# Reshaping a Minibinder Against an AlpA Family Phage Regulatory Protein

Let's begin with the surface our binder covers on its target, an AlpA family phage regulatory protein. A helix presents a tryptophan among charged and polar side chains, and neighbouring strands and loops extend the patch. All structures and effects here are computed, and none comes from a binding measurement.

Here is the target: MKPHDTTGKPIKITDAQAGILATYGALPATGYVRLSDLRPIIPLSDSSIWRRVKAGTFPAPVKLSERVTAWKAEDIRQWLDEQGQAA

And here is the starting minibinder, 63 residues long: QSRSERLKKMFDRKADTWLEKGDRVEANPGASAEARRRLEEEKYEMERVFFAYKDQKEKEANQ

Structure prediction before any mutation:
């Protein structure tokens, strides 16, 4: 897996990368995931994810409790599908 | 401007601050435990403002 060494080919999240991520940290079909659950699925830092939330290019989180921020698993799955298709 | 628009601007400022500080901490593995704790506090405050914005925006939509 070479997420940053590939030059000249603007491949975002490919089918191979999605398969590897599914192996290491399967995304549930429903329910909620936190940033710690997303790290093995999406190779982005906390700051990269929030930069995208701010820009409107990553799903907005929900507040599960006073100190628990999470994302709907369905929203993450849709975002992953859009990245693989939109290139 | 509406209250949700003011909260959105507050969130944008808090997010920019946290992102900039977070980039510095992530690039510098020698950052102190106190610097990391303050970064976490800044993140939490940014999140609180974001959810205050979402709540207010929903309120304004529902009337």
């Amino acid at each position: 897996m070479k997420p940053h060494d590939t030059t000249g080919k603007p491949i975002k999240i490919t089918d191979a990368q999605a398969g590897i991520l599914a192996t290491y940290g399967a995304l549930p079909a429903t329910g909620y995931v936190r940033l710690s659950d997303l790290r093995p699925i999406i190779p982005l830092s906390d700051s990269s994810i929030w930069r995208r939330v701010k820009a409107g290019t990553f799903p907005a989180p929900v507040k599960l409790s006073e100190r628990v921020t999470a994302w709907k698993a369905e929203d993450i799955r849709q975002w992953l599908d859009e990245q693989g298709q939109a290139a | 401007q509406s209250r949700s628009e003011r909260l959105k601007k507050m969130f944008d400022r808090k997010a920019d601050t946290w992102l900039e500080k977070g980039d510095r901490v992530e690039a510098n593995p020698g950052a102190s435990a106190e610097a990391r704790r303050r970064l976490e506090e800044e993140k939490y405050e940014m999140e609180r403002v974001f959810f205050a914005y979402k709540d207010q925006k929903e309120k304004e939509a529902n009337q």

The binder's first helix lies against the target helix bearing Ser47, Trp50, Arg51 and Lys54. Its second helix also meets Trp50, then reaches across to target residues from Pro61 to Thr69. Each variant is made from, and compared with, the best design so far, which we'll call the parent sequence.

## 1. E47V

With E47V in place, the binder is predicted to bind about as well as the parent sequence. Binder Glu47, in helix 2, rests against target Trp50 and Thr69 and hydrogen bonds to the latter. Valine keeps only the Trp50 contact, and binder Tyr44 stops packing against target Arg67. The hydrogen bond seems dispensable, but with nothing gained, Glu47 stays.

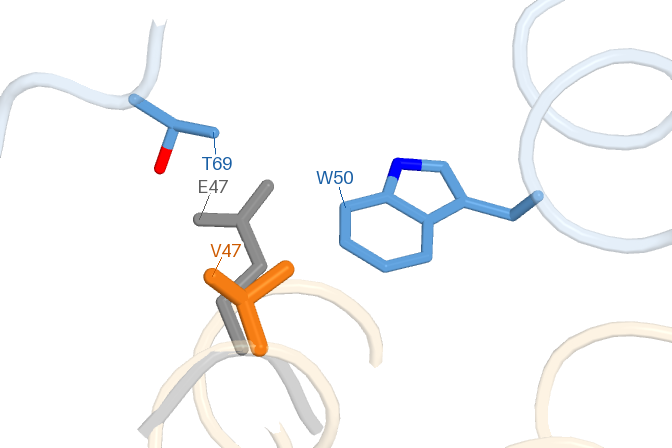
Here is E47V beside target Trp50 and Thr69, with the old side chain gray, the new one orange and target residues blue. Each close-up shows one of several predicted models, with close polar atoms joined by dashes; the discussion ignores those that don't recur across predictions.

## 2. D16P

Put simply, D16P is expected to make the binder stick less tightly. Binder Asp16, in helix 1, forms a salt bridge with target Lys54. Proline touches that lysine without pairing with its charge, and binder Asp12 loses its contact there. Either the missing charge or proline's strain on the helix could be responsible.

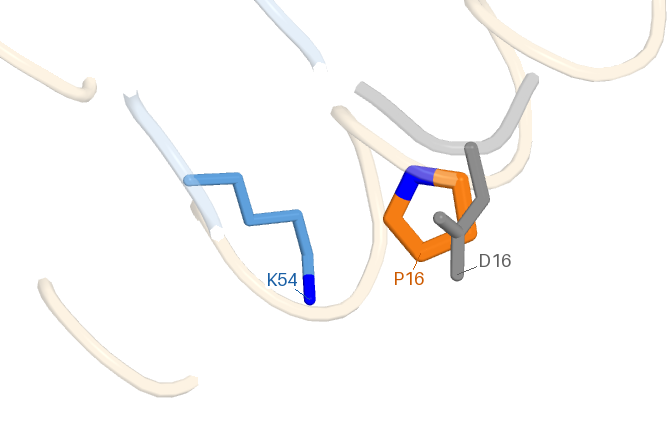
We see D16P next to target Lys54.

## 3. E47P

For E47P, predicted affinity falls far below that of the parent sequence. Where binder Glu47 sat against target Trp50 and Thr69, we now have no reliable placement to inspect. Since valine is tolerated here, the likely trouble is the backbone: proline lacks the amide hydrogen that a helix needs.

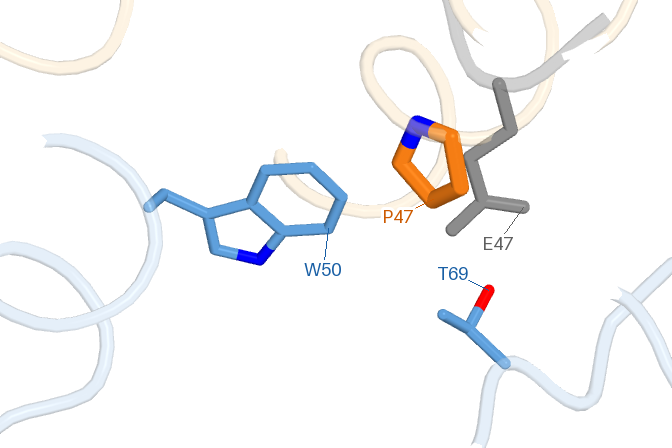
This view shows E47P with target Trp50 and Thr69.

## 4. R48E/F51L

With R48E/F51L, computed binding comes out about equal to that of the parent sequence. Reversing the charge at binder position 48, in helix 2, trades a salt bridge with target Glu66 for one with target Lys63. Binder Leu51 covers target Pro61, Val62, Lys63 and Thr69, as phenylalanine does, and the binder's own Lys54 picks up target Ala60. The exchange looks even, and neither edit is kept.

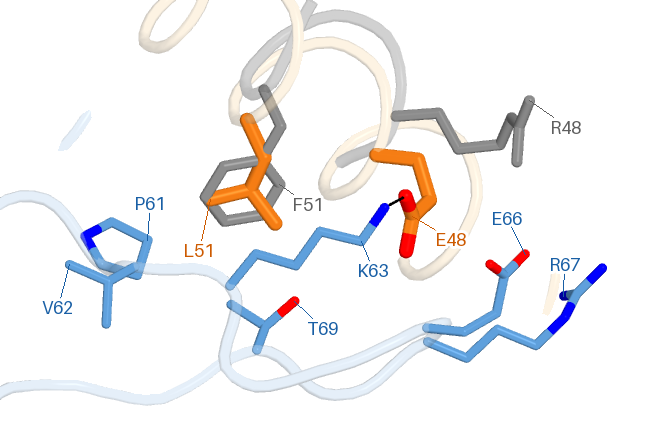
R48E/F51L appears among target Pro61, Val62, Lys63, Glu66, Arg67 and Thr69.

## 5. L19Y

The modelled interface after L19Y is less stable. Binder Leu19, in helix 1, lies against target Ser47 and Arg51. Tyrosine keeps both, reaches target Trp50 and Lys54, and hydrogen bonds to the Trp50 backbone, while binder Ala15 loses touch with that lysine. The added contacts don't explain a decline; perhaps burying the hydroxyl costs more than its bond repays.

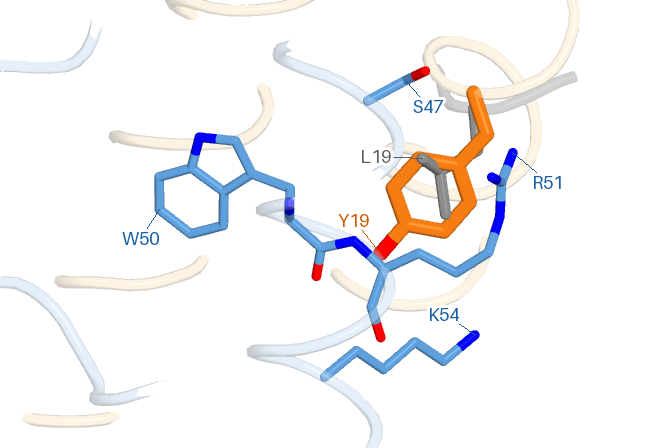
L19Y is drawn with target Ser47, Trp50, Arg51 and Lys54.

## 6. R48N

Checked computationally, R48N looks like a wash. Binder Arg48 gives up its salt bridge with target Glu66, and the shorter asparagine only grazes target Lys63 and Glu66. That bridge probably contributes little, as is common where water competes for the charges. The parent sequence stands.

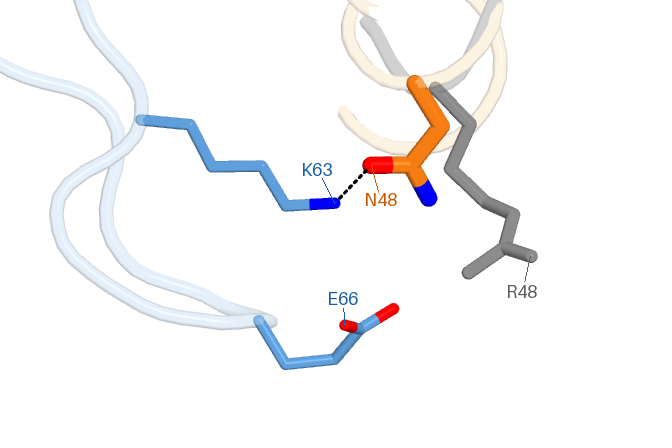
Here we have R48N near target Lys63 and Glu66.

## 7. F11Y/E47K

Carrying F11Y/E47K, the binder is predicted to bind far worse. Binder Phe11, in helix 1, presses against target Trp50 and Lys54, whereas tyrosine hardly reaches them. Binder Lys47 retains the Trp50 contact and the hydrogen bond to target Thr69, but binder Tyr44 comes off target Arg67. Lost aromatic packing and the reversed charge are both suspects, and we can't separate them.

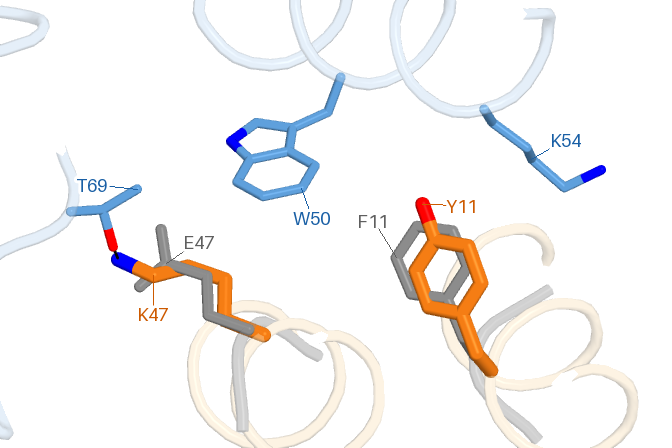
F11Y/E47K is shown with target Trp50, Lys54 and Thr69.

## 8. E26D

In short, the prediction has E26D sticking about as tightly as before. Binder Glu26, in helix 1, merely brushes target Ser45 and Ser47, and the shorter aspartate makes no lasting contact. There is apparently little to lose here, and the edit isn't carried forward.

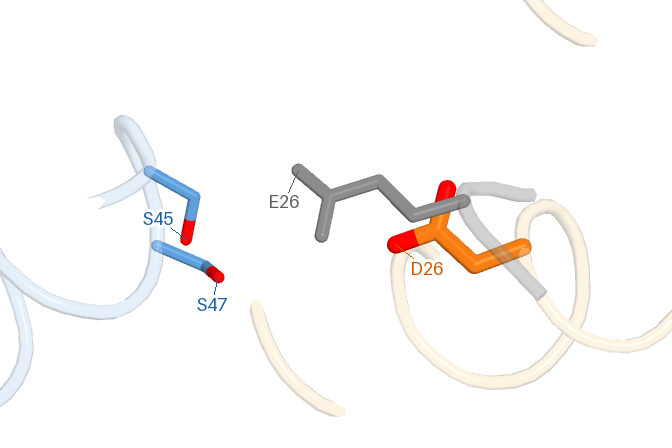
We see E26D alongside target Ser45 and Ser47.

## 9. D16Y

Computed affinity for D16Y shows a decline from the parent sequence. The salt bridge from binder Asp16 to target Lys54 disappears, and tyrosine finds no consistent partner. Two very different replacements have now cost something, which suggests that the negative charge itself helps in this parent sequence.

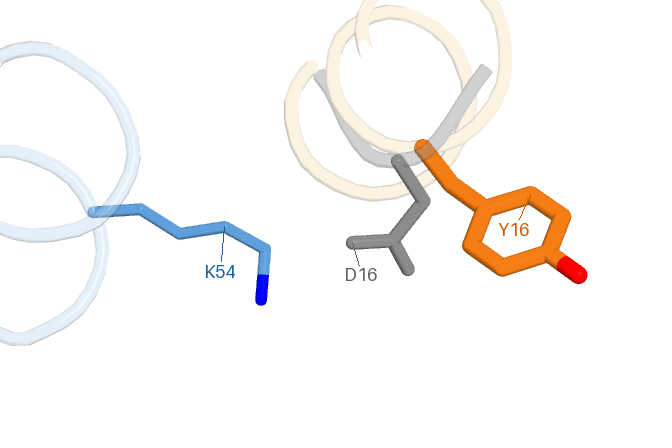
This close-up shows D16Y and target Lys54.

## 10. L19E

With L19E, modelled binding comes out weaker. Like leucine, binder Glu19 touches target Ser47 and Arg51, and it adds a salt bridge to the arginine. But binder Asp23 loses its own bridge to Arg51, and binder Ala15 leaves target Lys54. We may simply be swapping one ion pair for another while sacrificing a hydrophobic side chain.

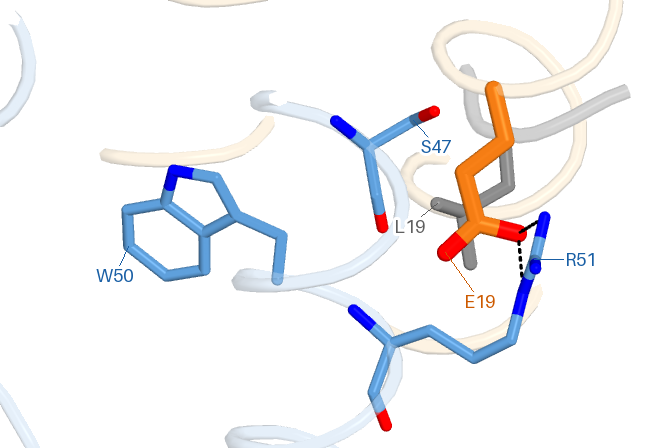
L19E appears beside target Ser47, Trp50 and Arg51.

## 11. A15Y/F51W

After A15Y/F51W, the interface is predicted to be less stable. Binder Ala15 touches only target Lys54, while tyrosine adds target Trp50 and Arg51. Binder Trp51 keeps phenylalanine's partners and gains a hydrogen bond to target Thr69.

Elsewhere, binder Asp16 and Asp23 lose their salt bridges, binder Lys54 loses its hydrogen bond to the target's Pro61 backbone, and binder Lys43 approaches the similarly charged target Arg39. Together, the larger rings may push their neighbours out of position.

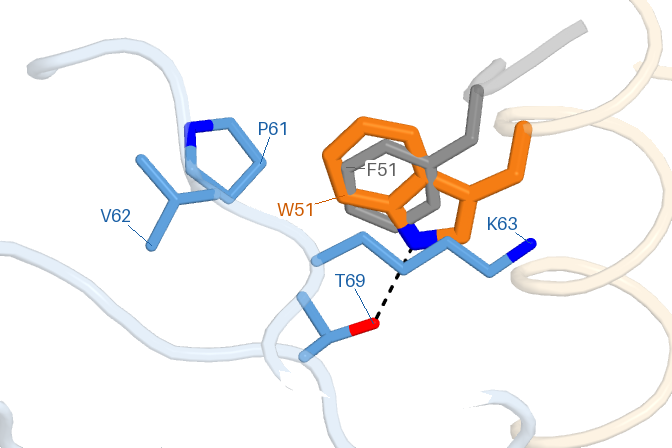
The F51W edit is drawn with target Pro61, Val62, Lys63 and Thr69.

## 12. D23Y

In the calculations, D23Y looks like a major downgrade. Binder Asp23, in helix 1, pairs with target Arg51. Tyrosine cannot supply that charge, and the variant has no dependable bound arrangement. The salt bridge may be an anchor, though the ring's bulk could also be at fault.

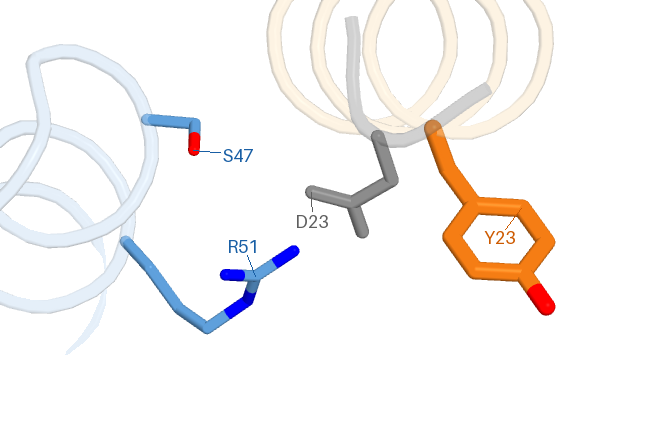
D23Y is laid onto the parent sequence's pose, near target Ser47 and Arg51.

## 13. L19F

With L19F in place, the binder is predicted to bind better, and this variant becomes the parent sequence. Where leucine touches target Ser47 and Arg51, binder Phe19 lies against target Trp50, Arg51 and Lys54. An aromatic ring plausibly suits the tryptophan and those long, positive side chains. Binder Ala15 loses its contact just as it does with L19Y, pointing to tyrosine's hydroxyl as the likely liability there.

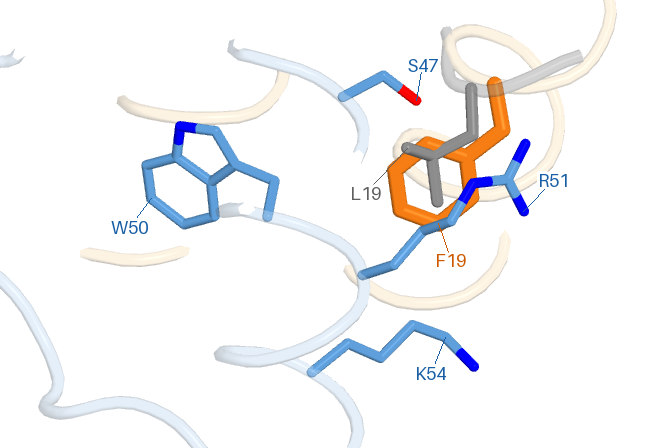
Here is L19F among target Ser47, Trp50, Arg51 and Lys54.

## 14. F19W/Y44E

Simply put, F19W/Y44E is expected to make the binder stick much less tightly. Binder Trp19 keeps target Arg51 and Lys54 but exchanges Trp50 for Ser47. In helix 2, binder Tyr44 leans on target Arg67, whereas glutamate makes no sustained contact. A salt bridge that the parent sequence makes from binder Glu41 to Arg67 also goes. Both helices lose contacts, so neither edit takes the blame alone.

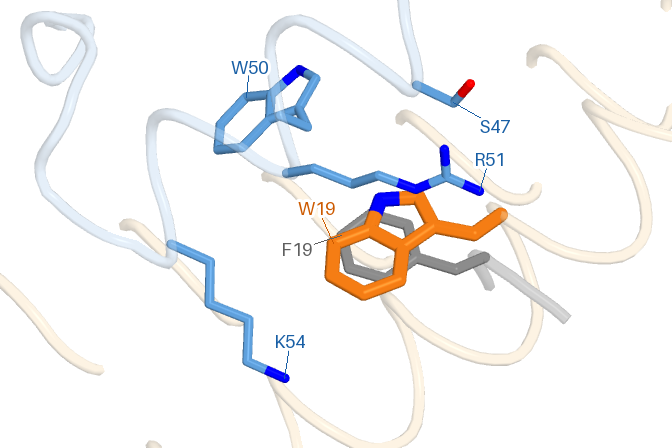
The F19W edit is shown with target Ser47, Trp50, Arg51 and Lys54.

## 15. F11Y/W18L

For F11Y/W18L, modelled affinity drops steeply from the parent sequence. Binder Tyr11 keeps target Lys54 but loses Trp50. Binder Trp18, in helix 1, spans target Asp46, Ser47 and Trp50, and leucine holds none of them. Binder Asp12 and Ala15 gain interactions with target Lys54, while binder Lys43 nears the positive target Arg39. Withdrawing two rings from Trp50 probably outweighs any gain.

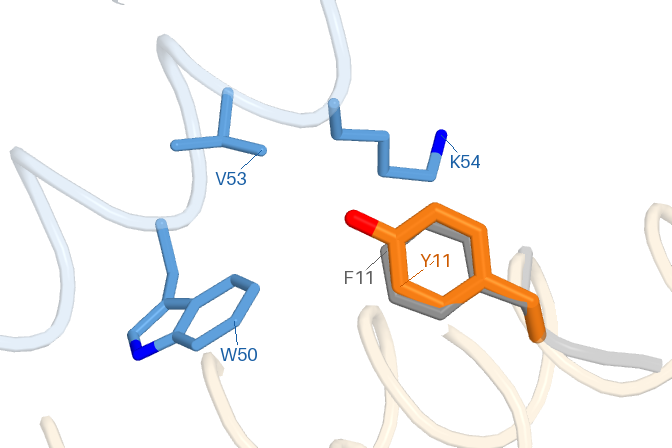
We see the F11Y edit with target Trp50, Val53 and Lys54.

## 16. F11W/E47D

With F11W/E47D, predicted binding comes out far weaker. Binder Trp11 still meets target Trp50 and Lys54. Binder Asp47 keeps the hydrogen bond to target Thr69 and pairs with target Lys63, but no longer lies against Trp50. Binder Asp12 gains a bridge to target Lys54 as binder Glu41 loses its bridge to target Arg67. Lost packing at position 47 or extra bulk at 11 could explain the result.

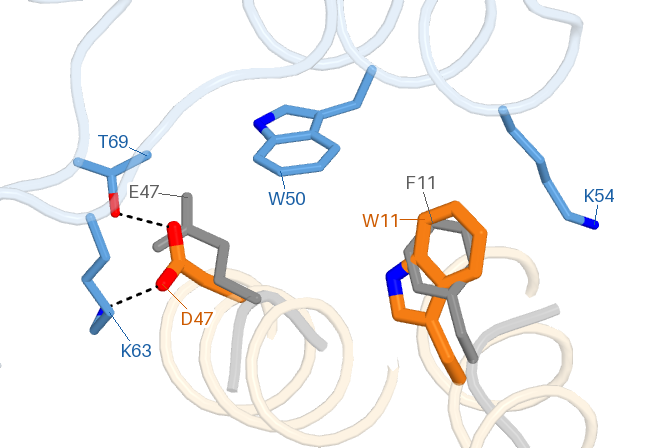
F11W/E47D appears with target Trp50, Lys54, Lys63 and Thr69.

## 17. D12L/F50N

The computed interface after D12L/F50N is far less stable. In the parent sequence, binder Asp12 touches target Lys54, and binder Phe50, in helix 2, nestles against target Trp50, Val53, Ala60 and Pro61. The variant can't be placed with confidence. A small, polar asparagine seems ill suited to that hydrophobic patch, but losing Asp12 may matter too.

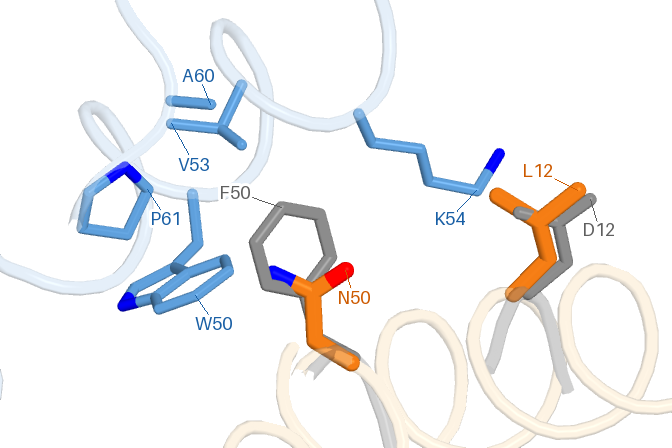
D12L/F50N is laid onto the parent sequence's pose, with target Trp50, Val53, Lys54, Ala60 and Pro61.

## 18. W18Y/F50Y

By prediction, W18Y/F50Y looks like an upgrade, and both edits are kept. Binder Tyr18 gives up tryptophan's contact with target Asp46, stays against Ser47 and Trp50, and hydrogen bonds to the Ser47 backbone. Binder Tyr50 retains target Trp50, Val53 and Pro61, though not Ala60.

Around them, target Lys54 switches its salt bridge from binder Asp16 to Asp12 and regains binder Ala15. Binder Glu26 gains a hydrogen bond to target Ser45, while binder Lys54 loses its bond to target Pro61. Preserving aromatic packing while adding polar contacts may be what helps, but the credit belongs to the pair.

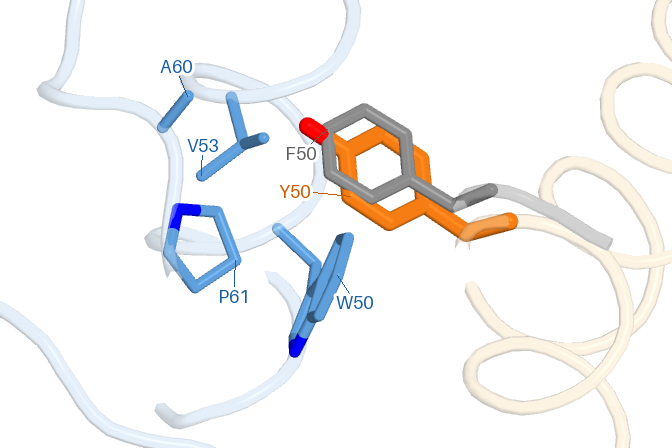
The F50Y edit is drawn beside target Trp50, Val53, Ala60 and Pro61.

## What this target wants from a binder

Our best design carries W18Y/L19F/F50Y. It is predicted to bind far better than the starting design, and its interface is modelled with confidence.

Here is its sequence: QSRSERLKKMFDRKADTYFEKGDRVEANPGASAEARRRLEEEKYEMERVYFAYKDQKEKEANQ

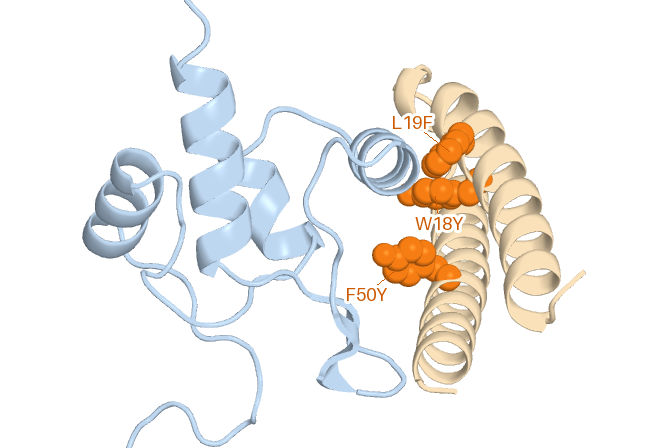
The whole final complex shows the target in pale blue and the binder in pale orange, with orange spheres for the side chains changed by W18Y/L19F/F50Y.

So what should you take away? The predictions favor surrounding target Trp50 with aromatic rings: binder Phe11, Tyr18, Phe19 and Tyr50, supported by Met46 and Glu47. The choice of ring matters, since phenylalanine improves on leucine at position 19 while tyrosine falls short. Binder position 51 covers the neighbouring strands with a hydrophobic side chain, and leucine appears adequate there, at least alongside R48E.

They also favor acidic partners for the target helix's positive charges: binder Asp23 for target Arg51, and binder Asp16 or Asp12 for target Lys54. Binder positions 26 and 48 look more forgiving in the starting design, and position 47 accepts valine.

Finally, the predictions argue against proline at these helical sites, a negative charge at position 19, and tyrosine in place of Asp16 or Asp23. Less certainly, because the edits come in pairs, they discourage replacing binder Phe11, enlarging Ala15, or removing the rings at 18, 44 and 50. Judge each new contact together with whatever it displaces.